# Fitting a nanobody to a fibronectin type-III domain

How can a binder satisfy acidic side chains and backbone polar groups while covering the nonpolar surface between them? That was the problem on the fibronectin type-III domain of human neuronal cell adhesion molecule. All structures and binding outcomes here were computed, and none was measured.

Target: QAVNPRISNLTAAAAETYANISWEYEGPEHVNFYVEYGVAGSKEEWRKEIVNGSRSFFGLKGLMPGTAYKVRVGAVGDSGFVSSEDVFETGPA

Starting nanobody: EVQLVESGGGVVQPGGSLRLSCVASRIIVRYSAMAWYRQTPGNQRDWLATITTGGNTYYADSVKGRFTVSRDNAKNTVYLQMNSLRPEDTALYYCRDKTRGYWGQGTLVTVSS

Here is the predicted structure of the unmutated complex.
């Protein structure tokens, strides 16, 4: 069966030191999501998290206040890798 | 109630330019991270650019070098300057206040010869 997997509507609700991210997924069941994030514009390695099952949300903790972060959520579908990205800013200290 | 009103969309030839505006009411854009997204028919809404409260800007790879986000605090307005437009840029363009989570209603950009 041909499936056009998609990750869409990636949204971040950020506070000072954490952000709840959520997305929508259309595609094959039983995928893992790969959540990668790091300070926007930084050359440091990004943190990477794996979200199992059918969950389409994840909490990012330990973030710096007043800081722009880039987040990418990806999954491996039948037609290869799909991902979505966003940049959000945490609240001030 | 908070409103974000996009304008500046229209029909343009490939290689052309447009400037979109997002005028805000009941919020002050200076205190929010603001962003632009686009959605094609049948597709999901994709992030394009963010301008932070401090004025730093970040872009998706697909538009980097062609699009520029900016802000005029005196007019409470965020802009998206779009240059070197291509047919694949045809979409409904949305402004968002990312700090408070509000969306605009969208403005349509059509790139066709």
């Amino acid at each position: 069966q041909a499936v056009n997997p998609r990750i869409s509507n990636l949204t971040a609700a950020a506070a000072e030191t954490y952000a709840n991210i959520s997305w929508e997924y259309e595609g094959p069941e039983h995928v893992n999501f790969y959540v990668e994030y790091g300070v926007a514009g930084s050359k440091e390695e990004w943190r990477k998290e794996i979200v199992n099952g059918s969950r389409s949300f994840f909490g990012l903790k330990g973030l710096m206040p007043g800081t722009a972060y880039k987040v990418r959520v990806g999954a491996v579908g039948d037609s290869g890798f799909v991902s979505s990205e966003d940049v959000f800013e945490t609240g001030p200290a | 109630e908070v409103q974000l009103v996009e304008s500046g969309g229209g029909v343009v030839q490939p290689g052309g330019s447009l400037r979109l505006s997002c005028v805000a009411s009941r919020i002050i854009v200076r205190y929010s991270a603001m962003a632009w997204y686009r959605q094609t028919p049948g597709n999901q809404r994709d992030w394009l650019a963010t301008i932070t409260t401090g004025g730093n800007t970040y872009y998706a790879d697909s538009v980097k070098g062609r699009f520029t986000v900016s802000r005029d605090n005196a007019k409470n307005t965020v802009y998206l300057q779009m240059n070197s437009l291509r047919p694949e840029d045809t979409a409904l363009y949305y402004c968002r206040d990312k700090t408070r989570g509000y969306w605009g209603q969208g403005t349509l950009v059509t790139v066709s010869s």

Numbering runs sequentially along each chain, with no antibody scheme. Initially, binder Trp47 lay against target Glu85, Asp86 and Val87, and binder Tyr37 hydrogen-bonded to that aspartate. Nearby, the nanobody's second binding loop, CDR2, met target Ala40, Ala68, Val87 and Glu89. Each candidate carried edits to the incumbent, the best nanobody so far.

## Ala33→Ser + Thr50→Gln + Gly54→Asp

Binder Thr50 touched target Val87 and hydrogen-bonded to its backbone, while Ala33 and Gly54 grazed target Glu89. Computed binding went down sharply, and no reliable pose emerged. Glutamine may have been too long, or aspartate repelled by Glu89.

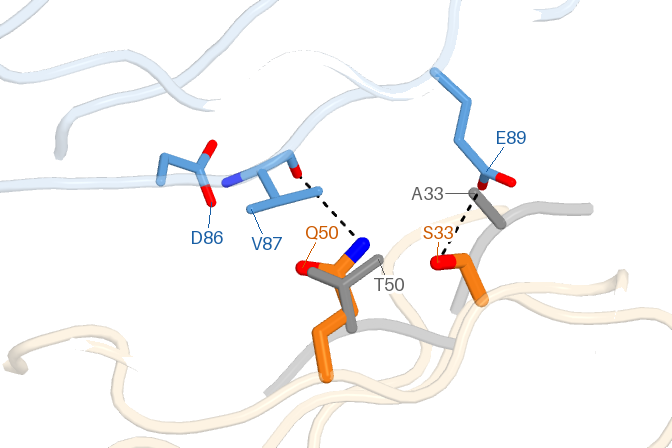
Thr50→Gln + Ala33→Ser near target Asp86, Val87 and Glu89, with old side chains gray, new ones orange and target residues blue. In every panel, a dashed line is a polar contact in that particular model; only those that persist from model to model count as bonds in the text.

## Ala33→Lys + Thr53→Lys + Arg96→Thr

Binder Thr53 hydrogen-bonded to target Glu89 through both backbone and side chain; Ala33 brushed that glutamate, and Arg96 brushed target Thr11. The candidate scored far below the incumbent and could not be placed reliably. Opposite charge was perhaps no substitute for threonine's geometry.

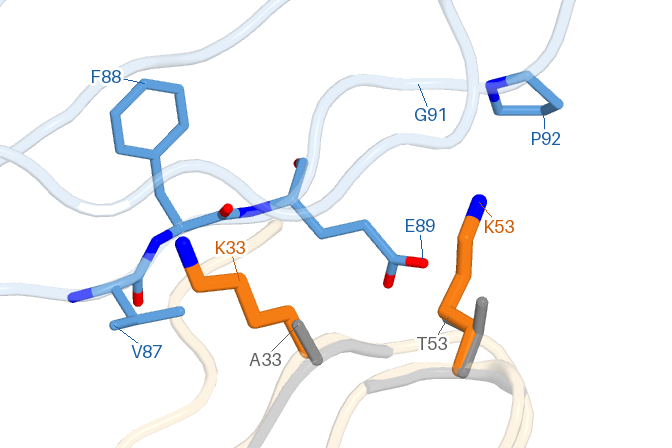
Ala33→Lys + Thr53→Lys, overlaid on the earlier pose near target Glu89.

## Thr52→Ile + Arg100→Tyr

Binder Thr52 rested against target Glu89, whereas Arg100 had no lasting partner. Predicted affinity was higher, and both edits were carried forward. Ile52 reached target Ala68 as well as Glu89, Tyr100 made no consistent contact, and binder Gln44 left target Ser8. Added nonpolar packing plausibly helped, although neither edit was tried alone.

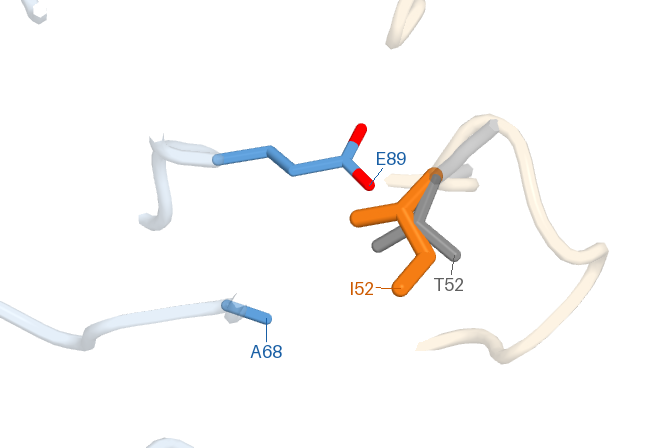
Thr52→Ile beside target Ala68 and Glu89.

## Lys98→Tyr

Binder Lys98 formed a salt bridge with target Asp86 and leaned on Phe88. This edit was predicted to destabilize the complex severely, leaving its geometry uncertain. It removed a charge, but the trouble may have been fitting a rigid, bulky ring against the target strand.

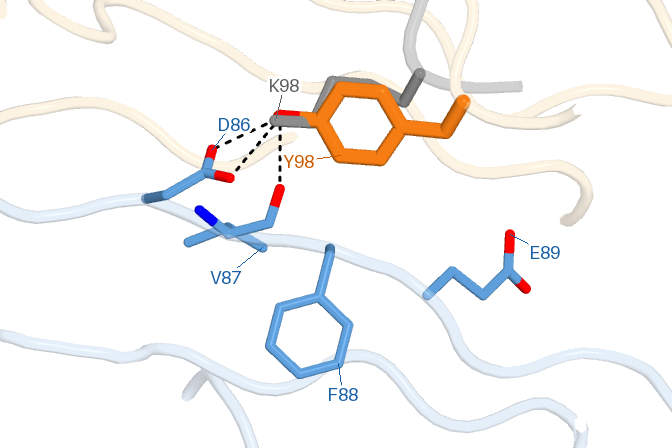
Lys98→Tyr beside target Asp86 through Glu89.

## Ile52→Val + Tyr58→Arg + Arg96→Tyr

Binder Tyr58 covered target Ala40, Ala68 and Val87, Ile52 met target Ala68 and Glu89, and Arg96 skimmed target Leu10 and Thr11. The candidate was predicted to bind much worse, with no dependable arrangement. Shortening isoleucine and bringing charge to a nonpolar patch could both have hurt.

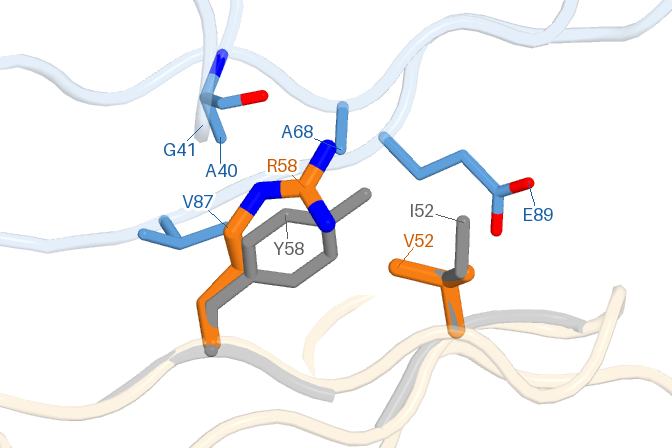
Tyr58→Arg + Ile52→Val, overlaid on the earlier pose near target Ala40, Ala68 and Val87.

## Thr53→Asp + Tyr58→Ile

Binder Thr53 held target Glu89, and Tyr58 spanned the target's alanine and valine patch. Predicted affinity was far lower, and the contacts were unresolved. Aspartate probably set like charges together, while branched isoleucine could not mimic a flat ring.

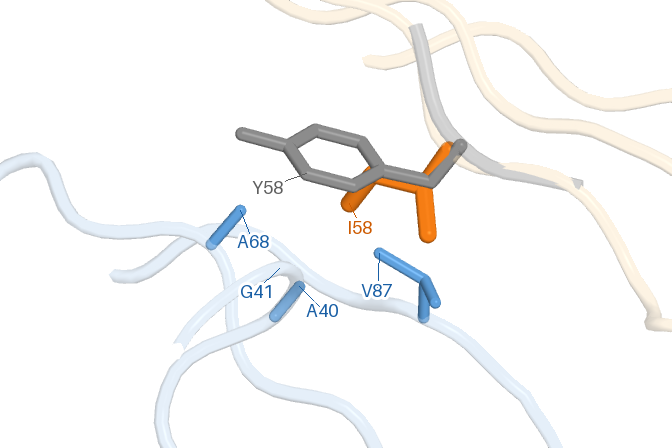
Tyr58→Ile, overlaid on the earlier pose near target Ala40, Ala68 and Val87.

## Thr50→Met + Thr53→Tyr

These binder threonines hydrogen-bonded to the target's Val87 backbone and Glu89, respectively. Computed binding went down steeply, with no convincing pose. Both edits replaced a closely held hydroxyl with a larger group, likely sacrificing short-range hydrogen bonds.

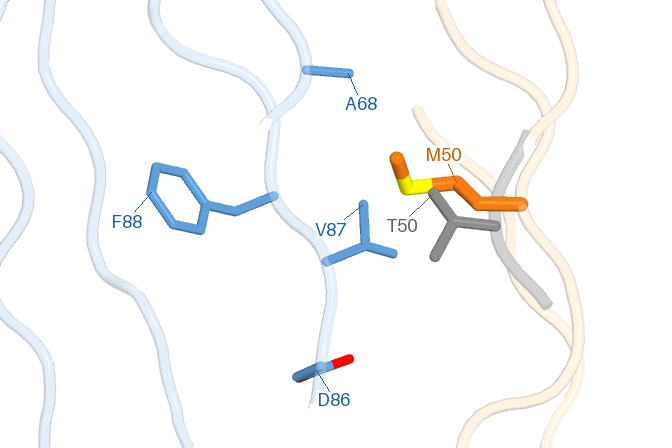
Thr50→Met near target Ala68 and Val87.

## Ala33→Gly + Tyr58→Trp + Tyr59→Ile

Binder Ala33 grazed target Glu89, Tyr58 covered the nonpolar patch, and Tyr59 had no regular partner. This candidate scored far below the incumbent. Trp58 additionally reached target Gly41, and binder Lys98 and Trp103 gained hydrogen bonds to the target's Val87 backbone and Asn9. However, binder Thr50 lost its hydrogen bond and Thr53 its packing, suggesting a disturbed CDR2 fit.

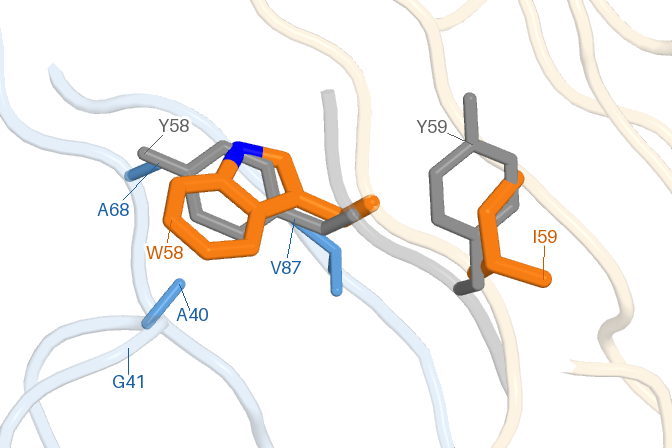
Tyr58→Trp + Tyr59→Ile with target Ala40, Gly41, Ala68 and Val87.

## Tyr58→Glu + Arg96→Phe

Binder Tyr58 lay on nonpolar surface, while Arg96 lightly touched target Leu10 and Thr11. The pair was predicted to destabilize the complex greatly, and no trustworthy placement was found. Burying a carboxylate against alanine and valine would cost hydration, a plausible contributor.

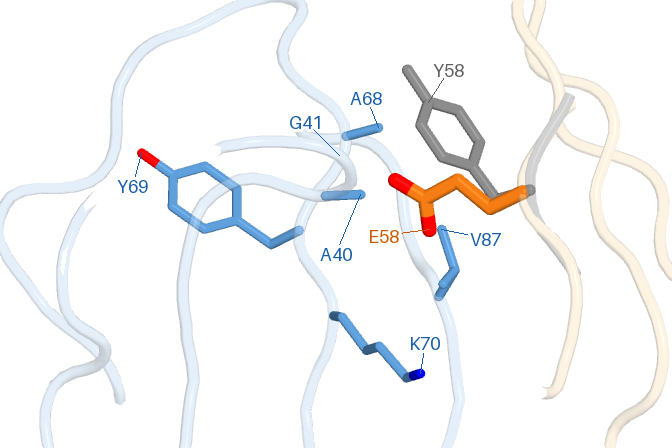
Tyr58→Glu, overlaid on the earlier pose near target Ala68, Lys70 and Val87.

## Ala33→Glu + Tyr58→His + Arg96→Gly

Binder Ala33 bordered target Glu89, Tyr58 occupied the patch, and Arg96 bordered target Leu10 and Thr11. Predicted affinity was much lower, with the orientation unsettled. Repulsion between glutamates, or histidine's smaller, more polar ring, might explain it.

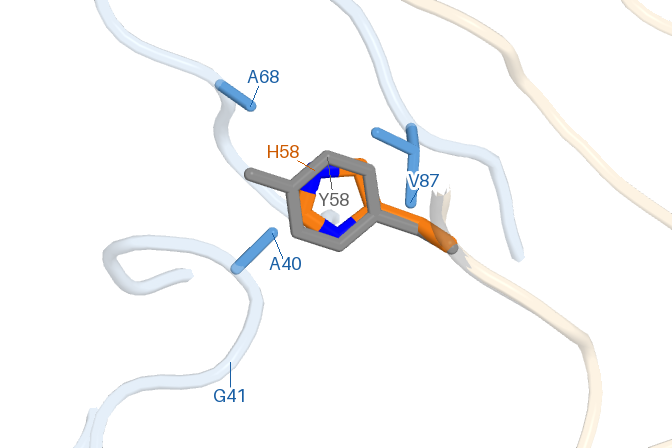
Tyr58→His, overlaid on the earlier pose near target Ala40, Ala68 and Val87.

## Tyr58→Trp

Here only the binder's ring over target Ala40, Ala68 and Val87 changed. The candidate was predicted to bind far worse. Tryptophan kept those partners and added target Gly41, while binder Gln44 traded a hydrogen bond to the target's Ser83 backbone for contact with Ser8. These contacts did not explain so large a loss.

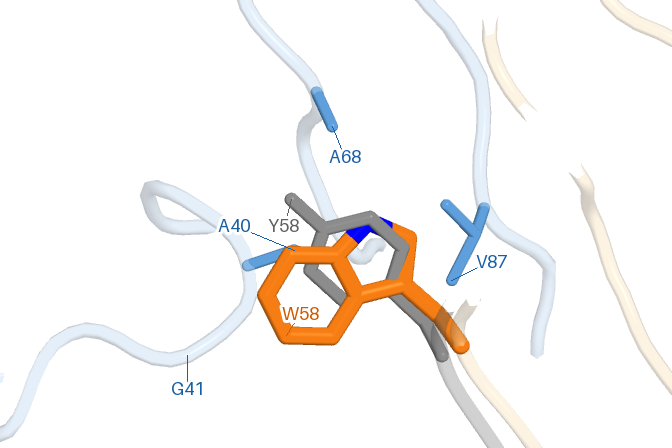
Tyr58→Trp beside target Ala40, Gly41, Ala68 and Val87.

## Ile52→Ala + Thr53→Ile

Binder Ile52 contacted target Ala68 and Glu89, and Thr53 hydrogen-bonded to the latter. Computed binding went down markedly, leaving no credible pose. Alanine presumably covered less surface, and isoleucine kept threonine's branching without the hydroxyl that suits a carboxylate.

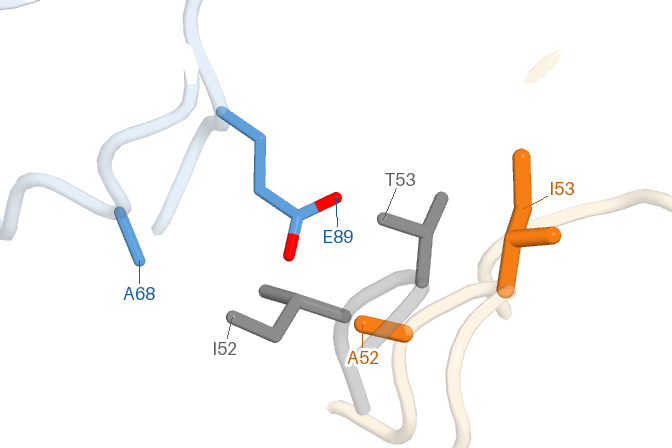
Ile52→Ala + Thr53→Ile near target Ala68 and Glu89.

## Thr50→Trp + Tyr58→Leu + Arg96→Thr

Binder Thr50 and Tyr58 shared target Val87, while Arg96 just reached target Leu10 and Thr11. The result scored far below the incumbent, its docking uncertain. Tryptophan may have crowded the strand that threonine had hydrogen-bonded.

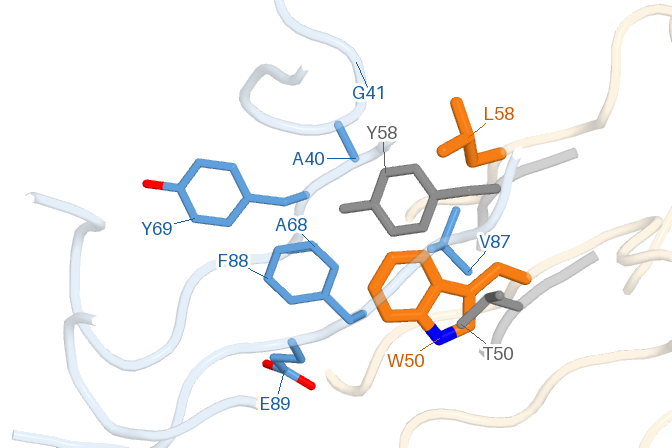
Thr50→Trp + Tyr58→Leu near target Ala40, Ala68 and Val87.

## Ala33→Gly + Thr50→Asp + Tyr59→Phe

Binder Thr50 engaged the target's Val87 backbone, Ala33 skirted target Glu89, and Tyr59 lacked a steady partner. Predicted affinity was far lower, and no clear binding mode appeared. Aspartate, normally unable to donate a side-chain hydrogen bond, probably suited this acidic strand poorly.

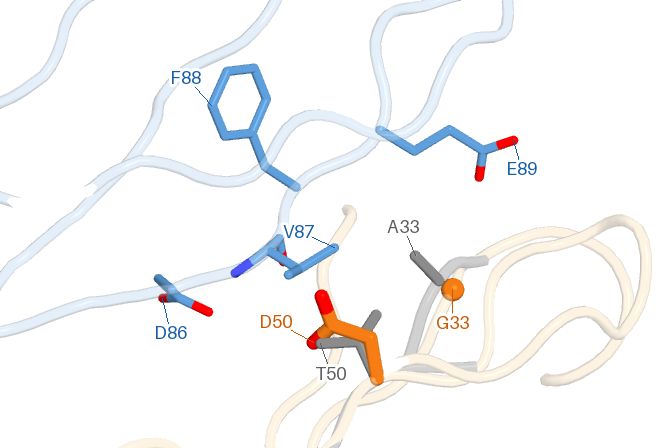
Thr50→Asp + Ala33→Gly, overlaid on the earlier pose near target Asp86 through Glu89.

## Ala33→Thr + Thr53→Trp + Tyr58→Asp

Binder Ala33 brushed target Glu89, Thr53 held it, and Tyr58 covered the patch. These edits were predicted to destabilize the complex heavily. No pose was reliable, perhaps because a polar anchor and a nonpolar one disappeared together.

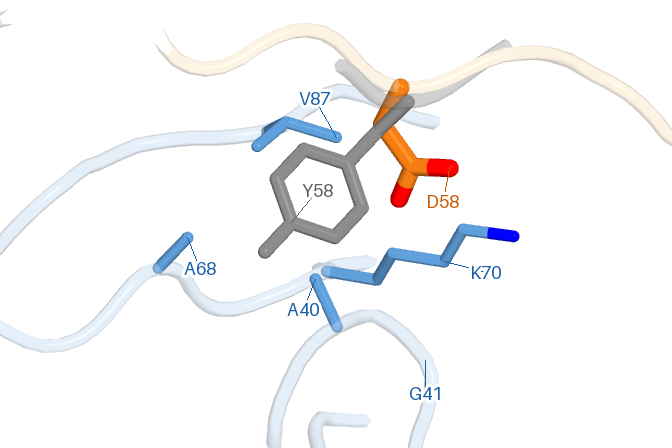
Tyr58→Asp near target Ala40, Ala68, Lys70 and Val87.

## Ile28→Asp

Binder Ile28, in CDR1, had no persistent contact with the target. Computed binding went up, and the candidate became the incumbent. Asp28 found no steady partner either, so the contacts left this gain unexplained.

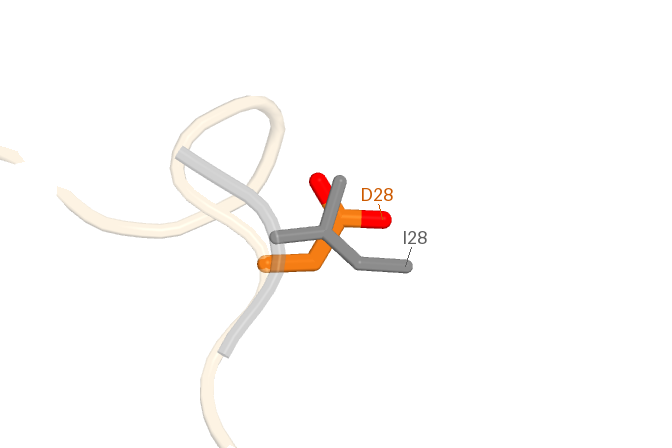
Ile28→Asp, with no target residue close enough to draw.

## Ser32→Arg + Ile52→Pro + Lys98→Ala

Binder Ser32 lacked a regular partner, Ile52 touched target Ala68 and Glu89, and Lys98 paired with target Asp86 while resting on Phe88. The candidate was predicted to bind better, and all three edits were kept.

The pose shifted. Ala98 formed a backbone-to-backbone hydrogen bond with target Glu89, Pro52 retained target Ala68, and Arg32 made no lasting contact. Binder Ala33, Tyr37 and Gln44 gained packing against target Glu89, Thr11 and Ser8, respectively. Meanwhile, Gln44 lost hydrogen bonds to the target backbone at Ile7 and Ser83, and binder Tyr58 left Ala68. The salt bridge was thus dispensable in this combination. A small residue at 98 may have let the backbones approach, though no edit was isolated.

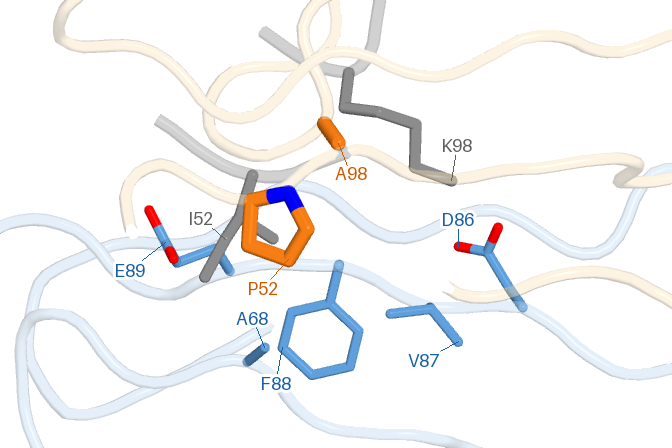
Lys98→Ala + Ile52→Pro near target Ala68, Asp86 and Glu89.

## Pro52→Thr + Tyr100→Ser

Binder Pro52 sat against target Ala68, and Tyr100 now skimmed target Ala13, Ala14, Gly91 and Pro92. Predicted affinity was much lower, so the incumbent stayed. Thr52 only grazed target Ala68 and Glu89, and Ser100 had no stable contact. Binder Tyr37 and Gln44 lost their new packing, and Tyr58 lost a hydrogen bond to the target's Ala40 backbone. Reduced nonpolar surface at either edited position may have loosened the fit.

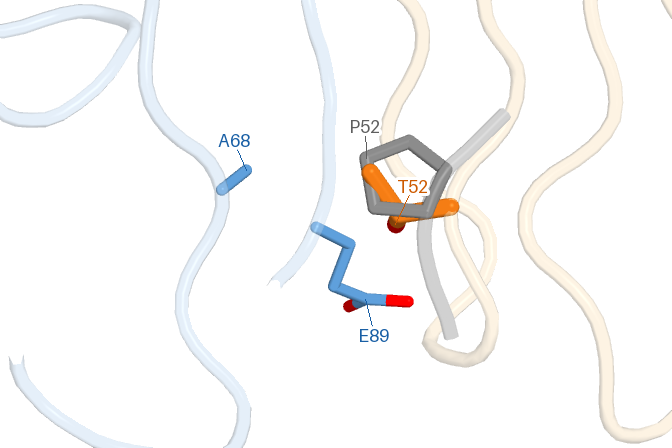
Pro52→Thr beside target Ala68 and Glu89.

## Ile28→Asp + Ser32→Arg + Thr52→Pro + Lys98→Ala + Arg100→Tyr

The best design overall carried these five edits. It had a confidently modelled interface and was predicted to bind far better than the start.

Final nanobody: EVQLVESGGGVVQPGGSLRLSCVASRIDVRYRAMAWYRQTPGNQRDWLATIPTGGNTYYADSVKGRFTVSRDNAKNTVYLQMNSLRPEDTALYYCRDATYGYWGQGTLVTVSS

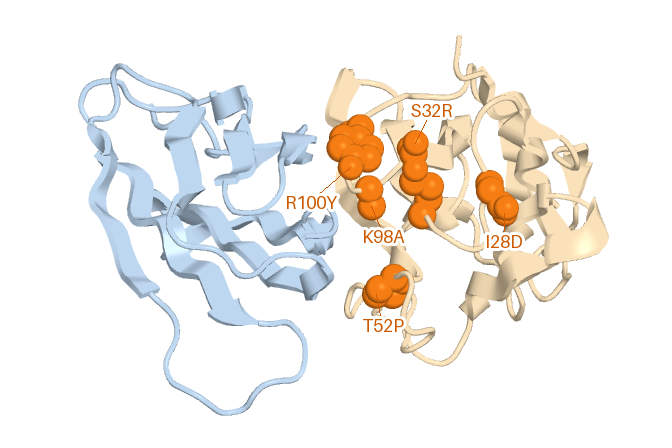
The final complex, with the target pale blue, the binder pale orange and side chains differing from the start as orange spheres.

## What the predictions favored

The predictions favored short hydroxyl side chains at binder Thr50 and Thr53, serving the target's Val87 backbone and Glu89. Around them, binder Tyr37 and Trp47 covered the acidic strand, and Tyr58 met target Ala40 and Val87. Nonpolar isoleucine or proline at binder 52 appeared to suit target Ala68, though always alongside Tyr100, and Asp28 helped without evident contact.

Backbone hydrogen bonds completed the final interface: binder Arg45 to target Asn9, Arg96 to target Ala12, the small Ala98 to target Glu89, and Thr99 to target Ala14 and Glu89.

The clearest things to avoid in the binder were tyrosine at 98 and tryptophan at 58, each predicted to be very harmful alone. Every combination replacing Thr50, Thr53 or Tyr58 also scored far lower, as did those touching Ala33 or Arg96, although individual blame remained uncertain. Overall, the models appeared to reward a close fit along the target's strands more than added bulk or charge at the interface.